# Designing a nanobody against a minor tail protein

Target, minor tail protein: MQRIDNVDELNTLPQFSVVQFRGLELGESRRLVWQLDGAWFAPGSDDFMYGYQFPQEAYPARVLWRPDQEA

Starting nanobody, numbered sequentially along the chain: QVQLQESGGGLVQAGGSLRLSCAASGSISSNYIMGWYRQAPGKEREFVATIPSEEFTLYADSVKGRFTISRDNAKNTVYLQMNSLKPEDTAVYYCAVFVQPDDGSTGVTVYWGQGTQVTVSS

The two are predicted to dock like this:
């Protein structure tokens, strides 16, 4: 399971990668799982984020799935 | 805690259509990403489509415009309408769900279905 410590590493992930950020409590704070398609999309919400918008407290993230090795 | 039941696979001629279904049962929170992945023999499993919310649907470039993902939240079921099928779409199609726990913990769990075979003949 690949560990992501910062936005520079986050920006290396290929499209459609799915990550879990660590326990960030913001508003509807339980949005830990996100999927990349140009921007990051979380379940059950209109919200999307660009990688630079995740606060440092959200890291480390862990890659749950990515297209280029998980056969 | 979550079980996935896929259906709708089969053999179809190129240019044809199939509709896949995946029903999730068990304890599922409202915070999950559900969708479809596929794996052809000798290839890596690849992303096909997910539907994180009612307003956002994500598609692999290879299927965009031909496949449509939809969901019935009351039944925790996703559907994949596959039109204009090509031999390159031949694969085992897996339903997947990425589930965030309701209890405030950070342990996201990934569940995979057993897969359903789609074979597109030319």
């Amino acid at each position: 399971m690949q560990r992501i410590d910062n936005v520079d590493e986050l920006n290396t992930l290929p499209q459609f990668s799915v990550v879990q950020f660590r326990g960030l409590e913001l508003g509807e704070s339980r949005r830990l799982v996100w999927q990349l398609d140009g921007a990051w999309f979380a379940p059950g919400s209109d919200d999307f984020m660009y990688g630079y918008q995740f606060p440092q407290e959200a890291y480390p993230a862990r890659v749950l799935w990515r297209p280029d090795q998980e056969a | 805690q979550v079980q996935l039941q896929e259906s709708g696979g089969g053999l179809v001629q190129a240019g044809g259509s199939l509709r896949l279904s995946c029903a999730a049962s068990g304890s599922i929170s409202s915070n999950y990403i559900m969708g479809w992945y596929r794996q052809a023999p000798g290839k890596e499993r690849e992303f096909v489509a997910t539907i994180p919310s009612e307003e956002f649907t994500l598609y692999a470039d290879s299927v965009k415009g031909r496949f449509t993902i939809s969901r019935d939240n009351a039944k925790n079921t996703v559907y994949l309408q596959m039109n204009s099928l090509k031999p390159e779409d031949t694969a085992v199609y897996y339903c997947a769900v990425f589930v965030q726990p309701d209890d405030g913990s950070t342990g996201v769990t990934v569940y995979w279905g057993q897969g359903t075979q789609v074979t597109v003949s030319s």

All structures and binding outcomes described here were computed rather than measured.

1. Pro52→Thr, in the binder's CDR2, was predicted to bind worse than the starting design. The proline had rested against target Phe41 and shared a backbone hydrogen bond with target Gly44. The variant could not be placed reliably, so the starting design remained the current lead.

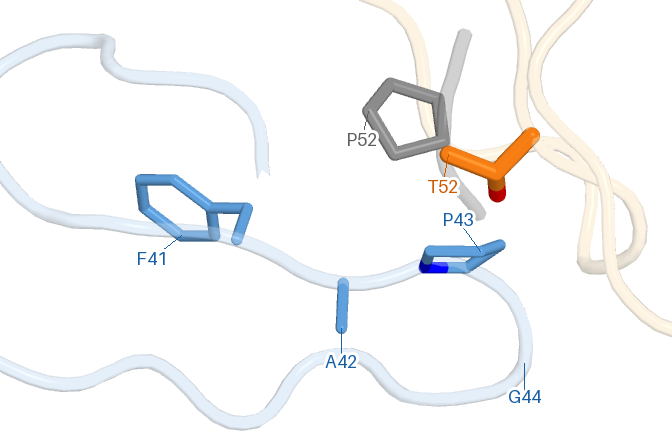
Pro52→Thr beside target Phe41 and Gly44, with the old side chain gray, the new one orange and the target's residues blue. Here and below, any dashes link polar atoms that lie close in one sampled model; the text follows the consensus of the predictions, so the two can differ.

2. Pro52→Ala with Pro101→Ala, in CDR3, gave a predicted loss. Pro52 lay against target Phe41, while Pro101 only grazed target Arg30. Removing both rings may have loosened the loops, but the model left the complex unresolved.

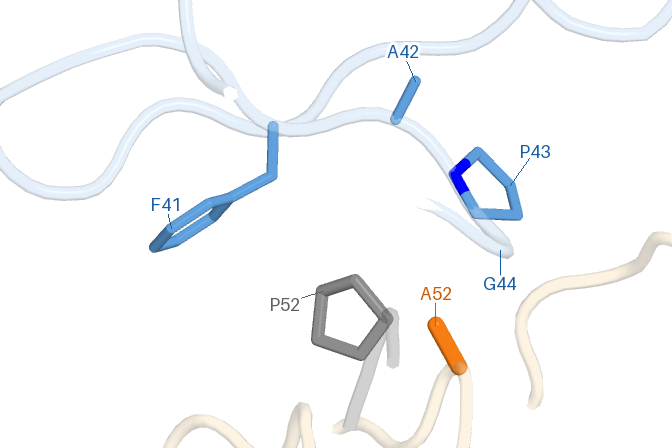
Pro52→Ala near target Phe41 and Gly44.

3. Ile33→Val in CDR1 and Phe98→Tyr in CDR3 were together predicted to be highly damaging, and no reliable binding mode emerged. Ile33 had covered target Val33 and Pro43, and Phe98 target Val18, Leu64 and Trp65. Either a shorter side chain or an added hydroxyl could have spoiled this nonpolar packing.

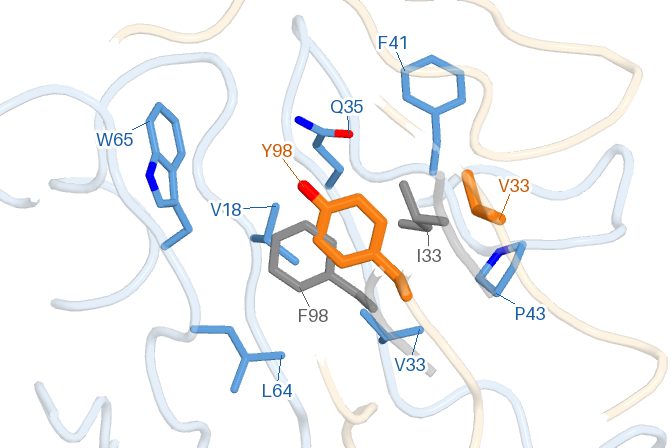
Ile33→Val and Phe98→Tyr, overlaid on the earlier pose, near target Val18, Val33, Pro43, Leu64 and Trp65.

4. Glu55→Gly in CDR2 with Asp103→Ser in CDR3 produced a large predicted loss. Glu55 had sat near the like charge of target Asp46, and Asp103 had brushed target Arg30. Those contacts did not explain the result, although glycine may have made CDR2 too flexible. The variant's placement was uncertain.

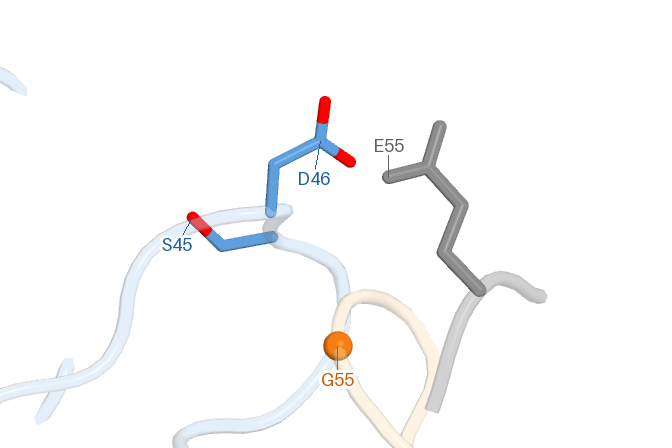
Glu55→Gly, overlaid on the earlier pose, near target Ser45 and Asp46.

5. Ser53→Glu, in CDR2, was predicted to bind much worse. The serine had fitted against target Gly44 and hydrogen-bonded to the backbone of target Ser45. The variant had no dependable pose, perhaps because glutamate was too long for a site so close to the target's main chain.

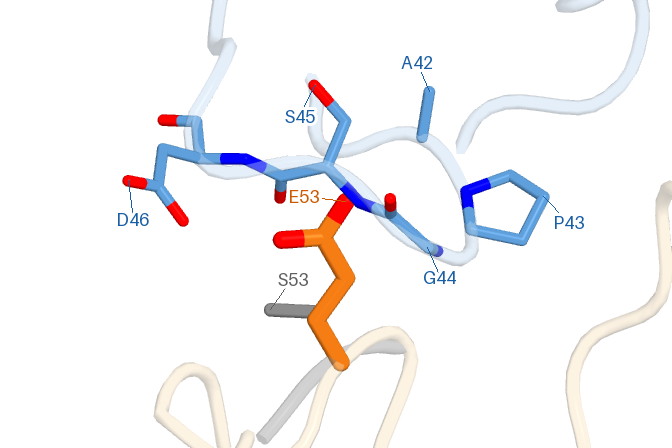
Ser53→Glu, overlaid on the earlier pose, near target Gly44, Ser45 and Asp46.

6. Phe98→Trp with Asp103→Arg was predicted to be strongly deleterious, leaving the binder without a clear position. The larger ring may have crowded the target's Val18, Leu64 and Trp65, while the charge reversal came beside target Arg30. Their effects could not be separated.

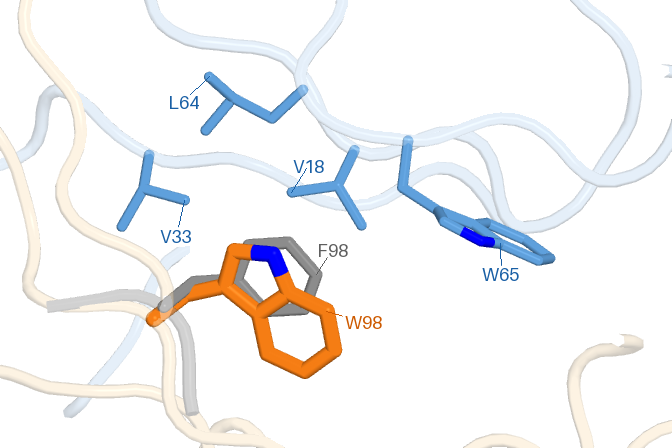
Phe98→Trp, overlaid on the earlier pose, among target Val18, Leu64 and Trp65.

7. Ser53→Arg brought a large predicted loss, with no trustworthy complex. Since both charges had now fared badly here, the likelier problem was bulk where serine had nestled against target Gly44 and Ser45.

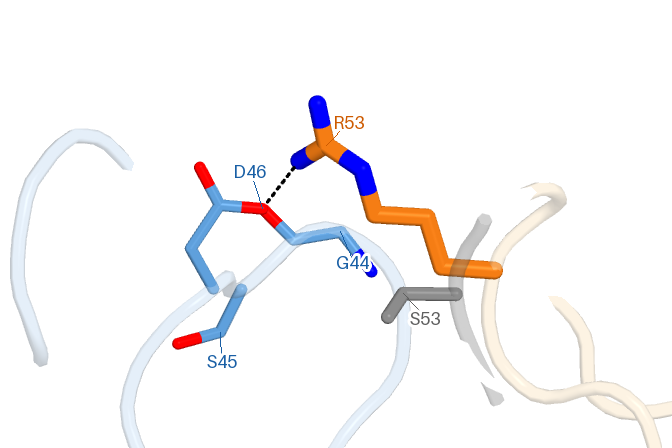
Ser53→Arg near target Gly44, Ser45 and Asp46.

8. Asp102→Thr and Thr106→Val, both in CDR3, were predicted to bind worse as a pair. The original residues had hydrogen bonds involving backbone atoms with target Arg30 and Gln20, respectively. Such bonds depend on loop shape, which may have changed, though the new pose was too uncertain to tell.

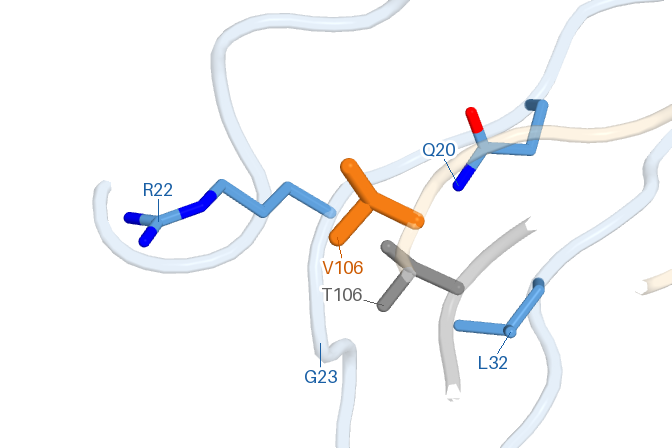
Thr106→Val near target Gln20 and Leu32.

9. Glu55→Asn with Phe56→Arg, in CDR2, was predicted to bind better. Where Glu55 had faced the like charge of target Asp46, the neutral amide hydrogen-bonded to it, as did binder Ser53. Arg56 kept the phenylalanine's contact with target Phe41 but not with Asp46. Elsewhere, binder Val108 gained a backbone hydrogen bond with target Gln20, and binder Glu44 approached the like-charged target Asp68. A less acidic CDR2 plausibly suited this acidic stretch of the target, and the pair became the current lead.

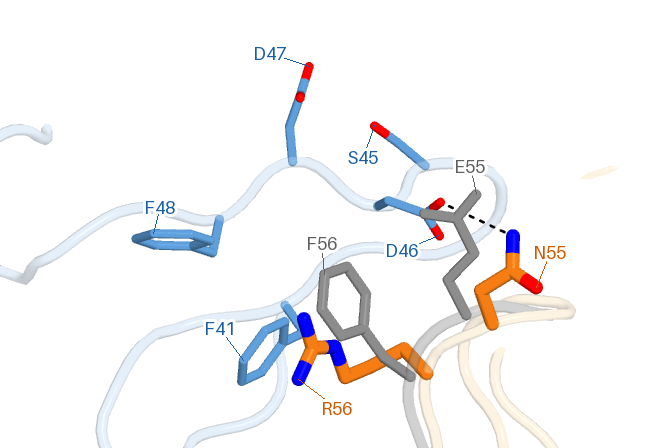
Glu55→Asn and Phe56→Arg near target Phe41 and Asp46.

10. Asn31→Asp in CDR1 with Thr106→Asn was predicted to be deleterious. Asp31 stayed against target Pro43 and formed a salt bridge with target Arg31, while binder Arg56 formed one with target Asp37. However, binder positions 106 and 108 lost their backbone hydrogen bonds with target Gln20, and Val108 left target Leu32. The CDR3 losses apparently outweighed the new charge pairs.

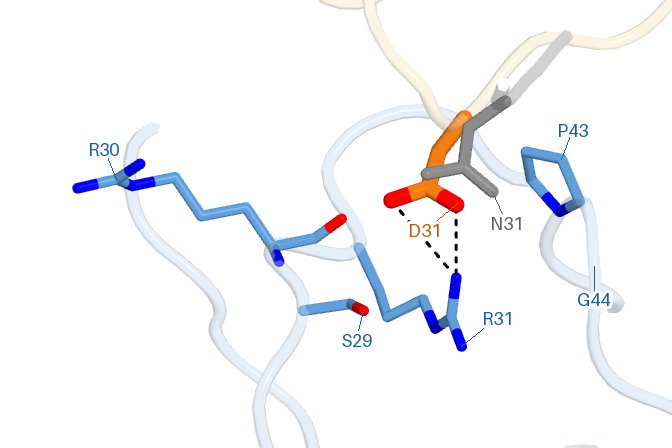
Asn31→Asp near target Arg31 and Pro43.

11. Ser105→Tyr, in CDR3, was predicted to be neutral. The serine had only skimmed target Arg30 and Leu32, whereas tyrosine reached target Phe21, Arg22, Pro60 and Arg62, with a backbone hydrogen bond to the last. The binder's hydrogen bond with target Gln20 moved from Thr106 to Gly104, and its Ile33 and Gln100 lost packing on target Val33 and Leu32. Gains and losses seemed to cancel, and the replacement was not kept.

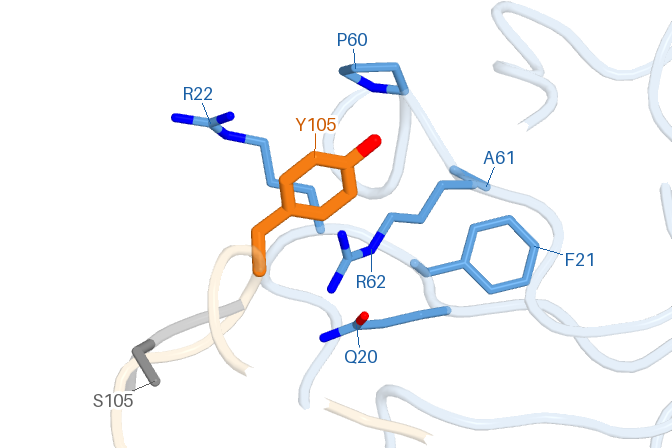
Ser105→Tyr, with the old binder overlaid on the new pose, near target Phe21, Arg22, Pro60 and Arg62.

12. Phe98→His with Ser105→Asn was predicted to bind far worse, and the model found no convincing complex. Ser105 had made little contact, so suspicion fell on the smaller, polar ring facing target Val18, Leu64 and Trp65, though this trial did not isolate it.

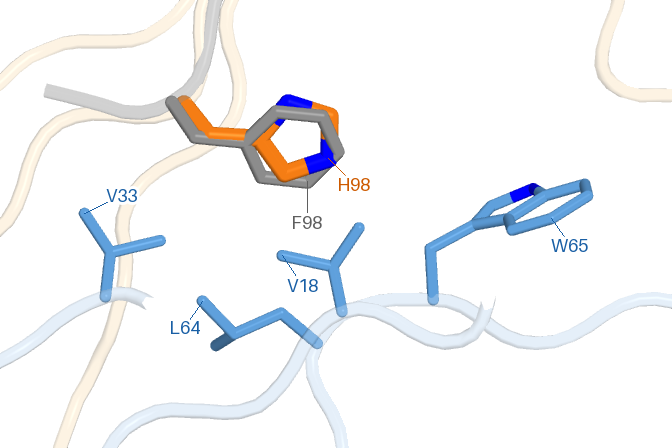
Phe98→His, overlaid on the earlier pose, among target Val18, Leu64 and Trp65.

13. Pro52→Thr, now alongside Asn55 and Arg56, gave a large predicted gain and became the current lead. Threonine lost the proline's backbone hydrogen bond with target Gly44 and made no lasting contact itself. Instead, the binder shifted. Its Glu54 settled on target Pro43 and hydrogen-bonded to the Gly44 backbone, Ser53 left Gly44, and Ile33 moved from target Val33 to Gln35, where Thr50 lost its packing. The contrast with trial 1 suggested that the benefit depended on the altered neighbors in CDR2.

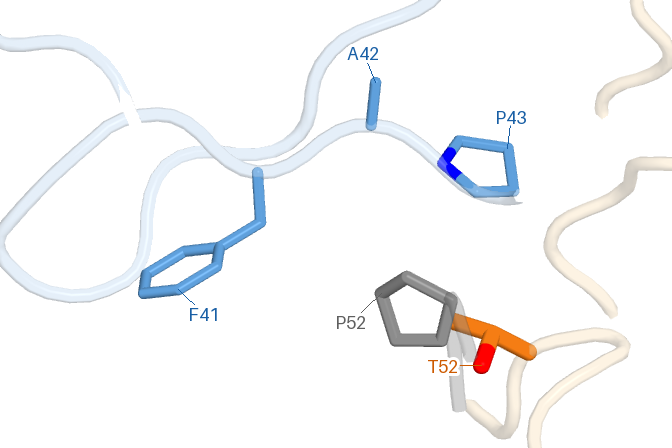
Pro52→Thr near target Phe41, Ala42 and Pro43.

14. Ile33→Thr with Val99→Lys, in CDR3, was predicted to be very damaging. Ile33 had lain against target Gln35 and Pro43, and Val99 had lightly touched target Val33. Polarity at either site may have disturbed the packing, but no reliable structure was available to show how.

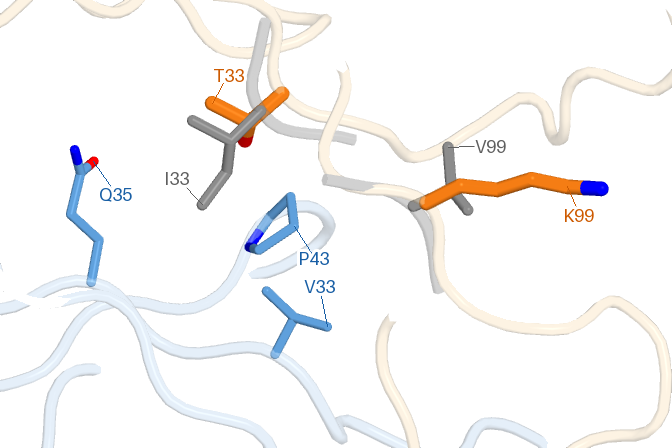
Ile33→Thr and Val99→Lys, overlaid on the earlier pose, near target Val33, Gln35 and Pro43.

15. Arg56→Leu with Phe98→Leu led to a large predicted loss and an undefined binding mode. Leucine could not reproduce Arg56's salt bridge with target Asp37, and it offered less surface than Phe98 to target Val18, Leu64 and Trp65.

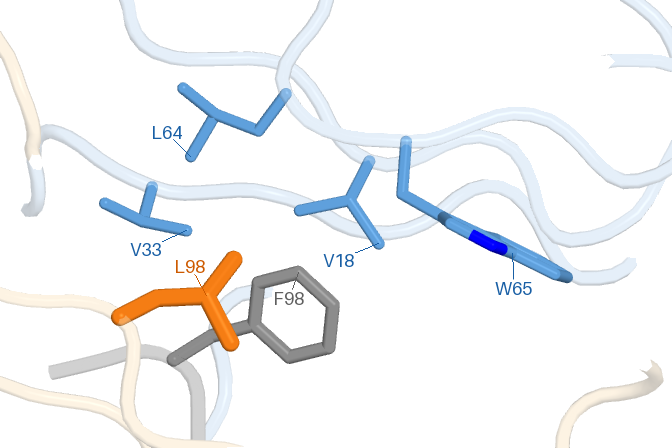
Phe98→Leu among target Val18, Leu64 and Trp65.

16. Thr50→Arg in CDR2 with Thr109→Glu in CDR3 was predicted to bind much worse. The threonines had hydrogen-bonded to target Gln35 and Gln20, respectively. Long charged side chains probably fitted poorly at one or both sites, though the variant could not be positioned with confidence.

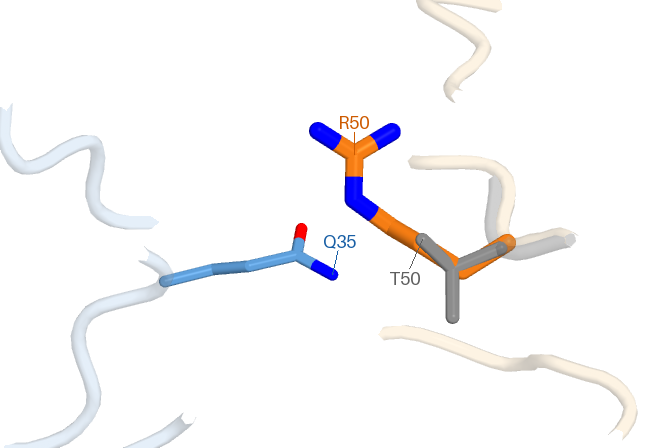
Thr50→Arg, overlaid on the earlier pose, beside target Gln35.

17. Phe98→Leu alone was predicted to be strongly deleterious. Leucine still touched target Val18 and Leu64 but no longer reached Trp65. Binder Thr106 and Val108 picked up contacts with target Gln20, while Thr109 lost its packing there and Ile33 left target Gln35. Hydrophobicity alone therefore seemed insufficient at position 98, where the phenyl ring had spanned the whole patch.

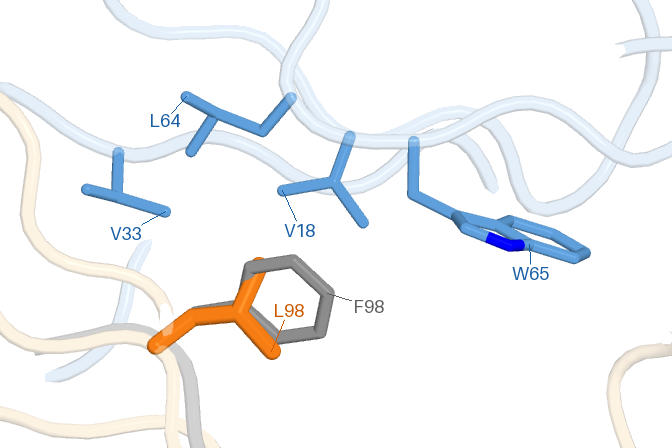
Phe98→Leu among target Val18, Val33, Leu64 and Trp65.

18. Tyr32→Asn in CDR1 with Asp103→Asn was predicted to be advantageous, and the pair became the current lead. Binder position 32 only grazed target Pro43 before and after, and Asn103 brushed target Arg30, where the aspartate had lacked a stable contact. Such marginal changes did not explain the gain.

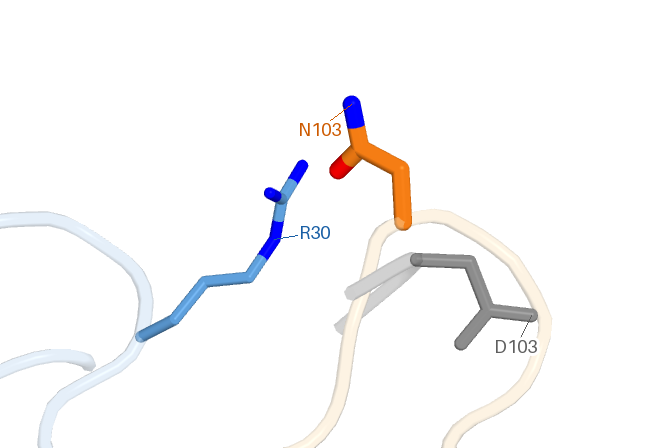
Asp103→Asn near target Arg30.

19. Gln100→Glu with Pro101→Asp, in CDR3, gave a large predicted loss. Gln100 had packed among target Arg30, Arg31, Val33 and Pro43 and hydrogen-bonded to the backbone of Leu32, Val33 and Pro43. Glutamate touched only Leu32, Asp101 lost the proline's hold on that residue, and binder Thr109 lost its hydrogen bond to target Gln20. Unlike an amide, a carboxylate cannot donate hydrogen bonds to backbone carbonyls, which may explain much of the loss despite the nearby arginines.

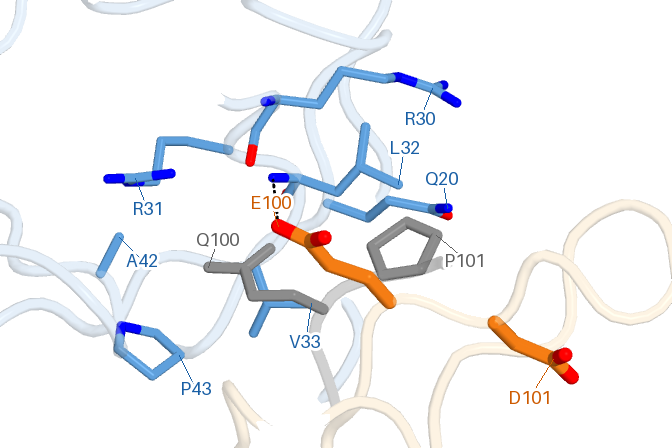
Gln100→Glu and Pro101→Asp near target Arg30, Arg31, Leu32, Val33 and Pro43.

The best design came from trial 18 and carried Tyr32→Asn, Pro52→Thr, Glu55→Asn, Phe56→Arg and Asp103→Asn. It had a confidently modelled interface and was predicted to bind far better than the start.

Final nanobody: QVQLQESGGGLVQAGGSLRLSCAASGSISSNNIMGWYRQAPGKEREFVATITSENRTLYADSVKGRFTISRDNAKNTVYLQMNSLKPEDTAVYYCAVFVQPDNGSTGVTVYWGQGTQVTVSS

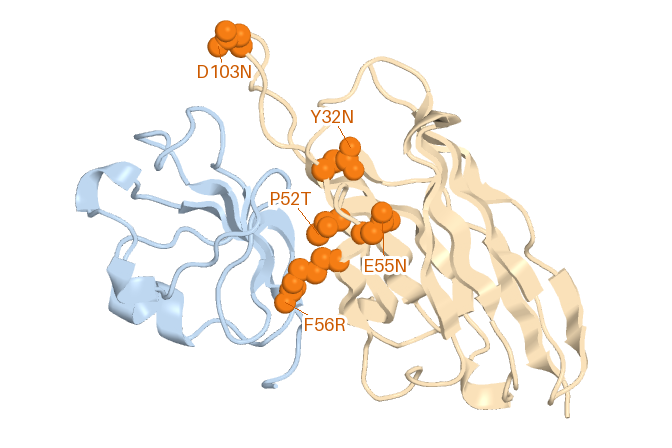
The whole final complex, with the target pale blue, the binder pale orange and the side chains that differ from the start as orange spheres.

The predictions favored aromatic cover for the target's hydrophobic patch. Binder Phe98 spanned target Val18, Leu64 and Trp65, with framework Tyr37, Phe47 and Trp112 also against Trp65. Every variant that replaced Phe98 fared much worse, although only leucine was tested alone. Binder Ile33 and Leu58 added nonpolar packing around target Gln35.

At the polar sites, the models favored neutral hydrogen-bonding side chains: binder Gln100 against the target's backbone, and Thr50 and Thr109 against target Gln35 and Gln20. In CDR2 they favored Asn55 together with Arg56, which ultimately paired with target Asp37. Only with that pair did Thr52 help, accompanied by a shift that brought binder Glu54 to target Pro43 and Gly44.

The predictions argued against long charged residues at binder position 53, acids at 100 and 101 together, and added contacts or salt bridges that came at the expense of existing ones.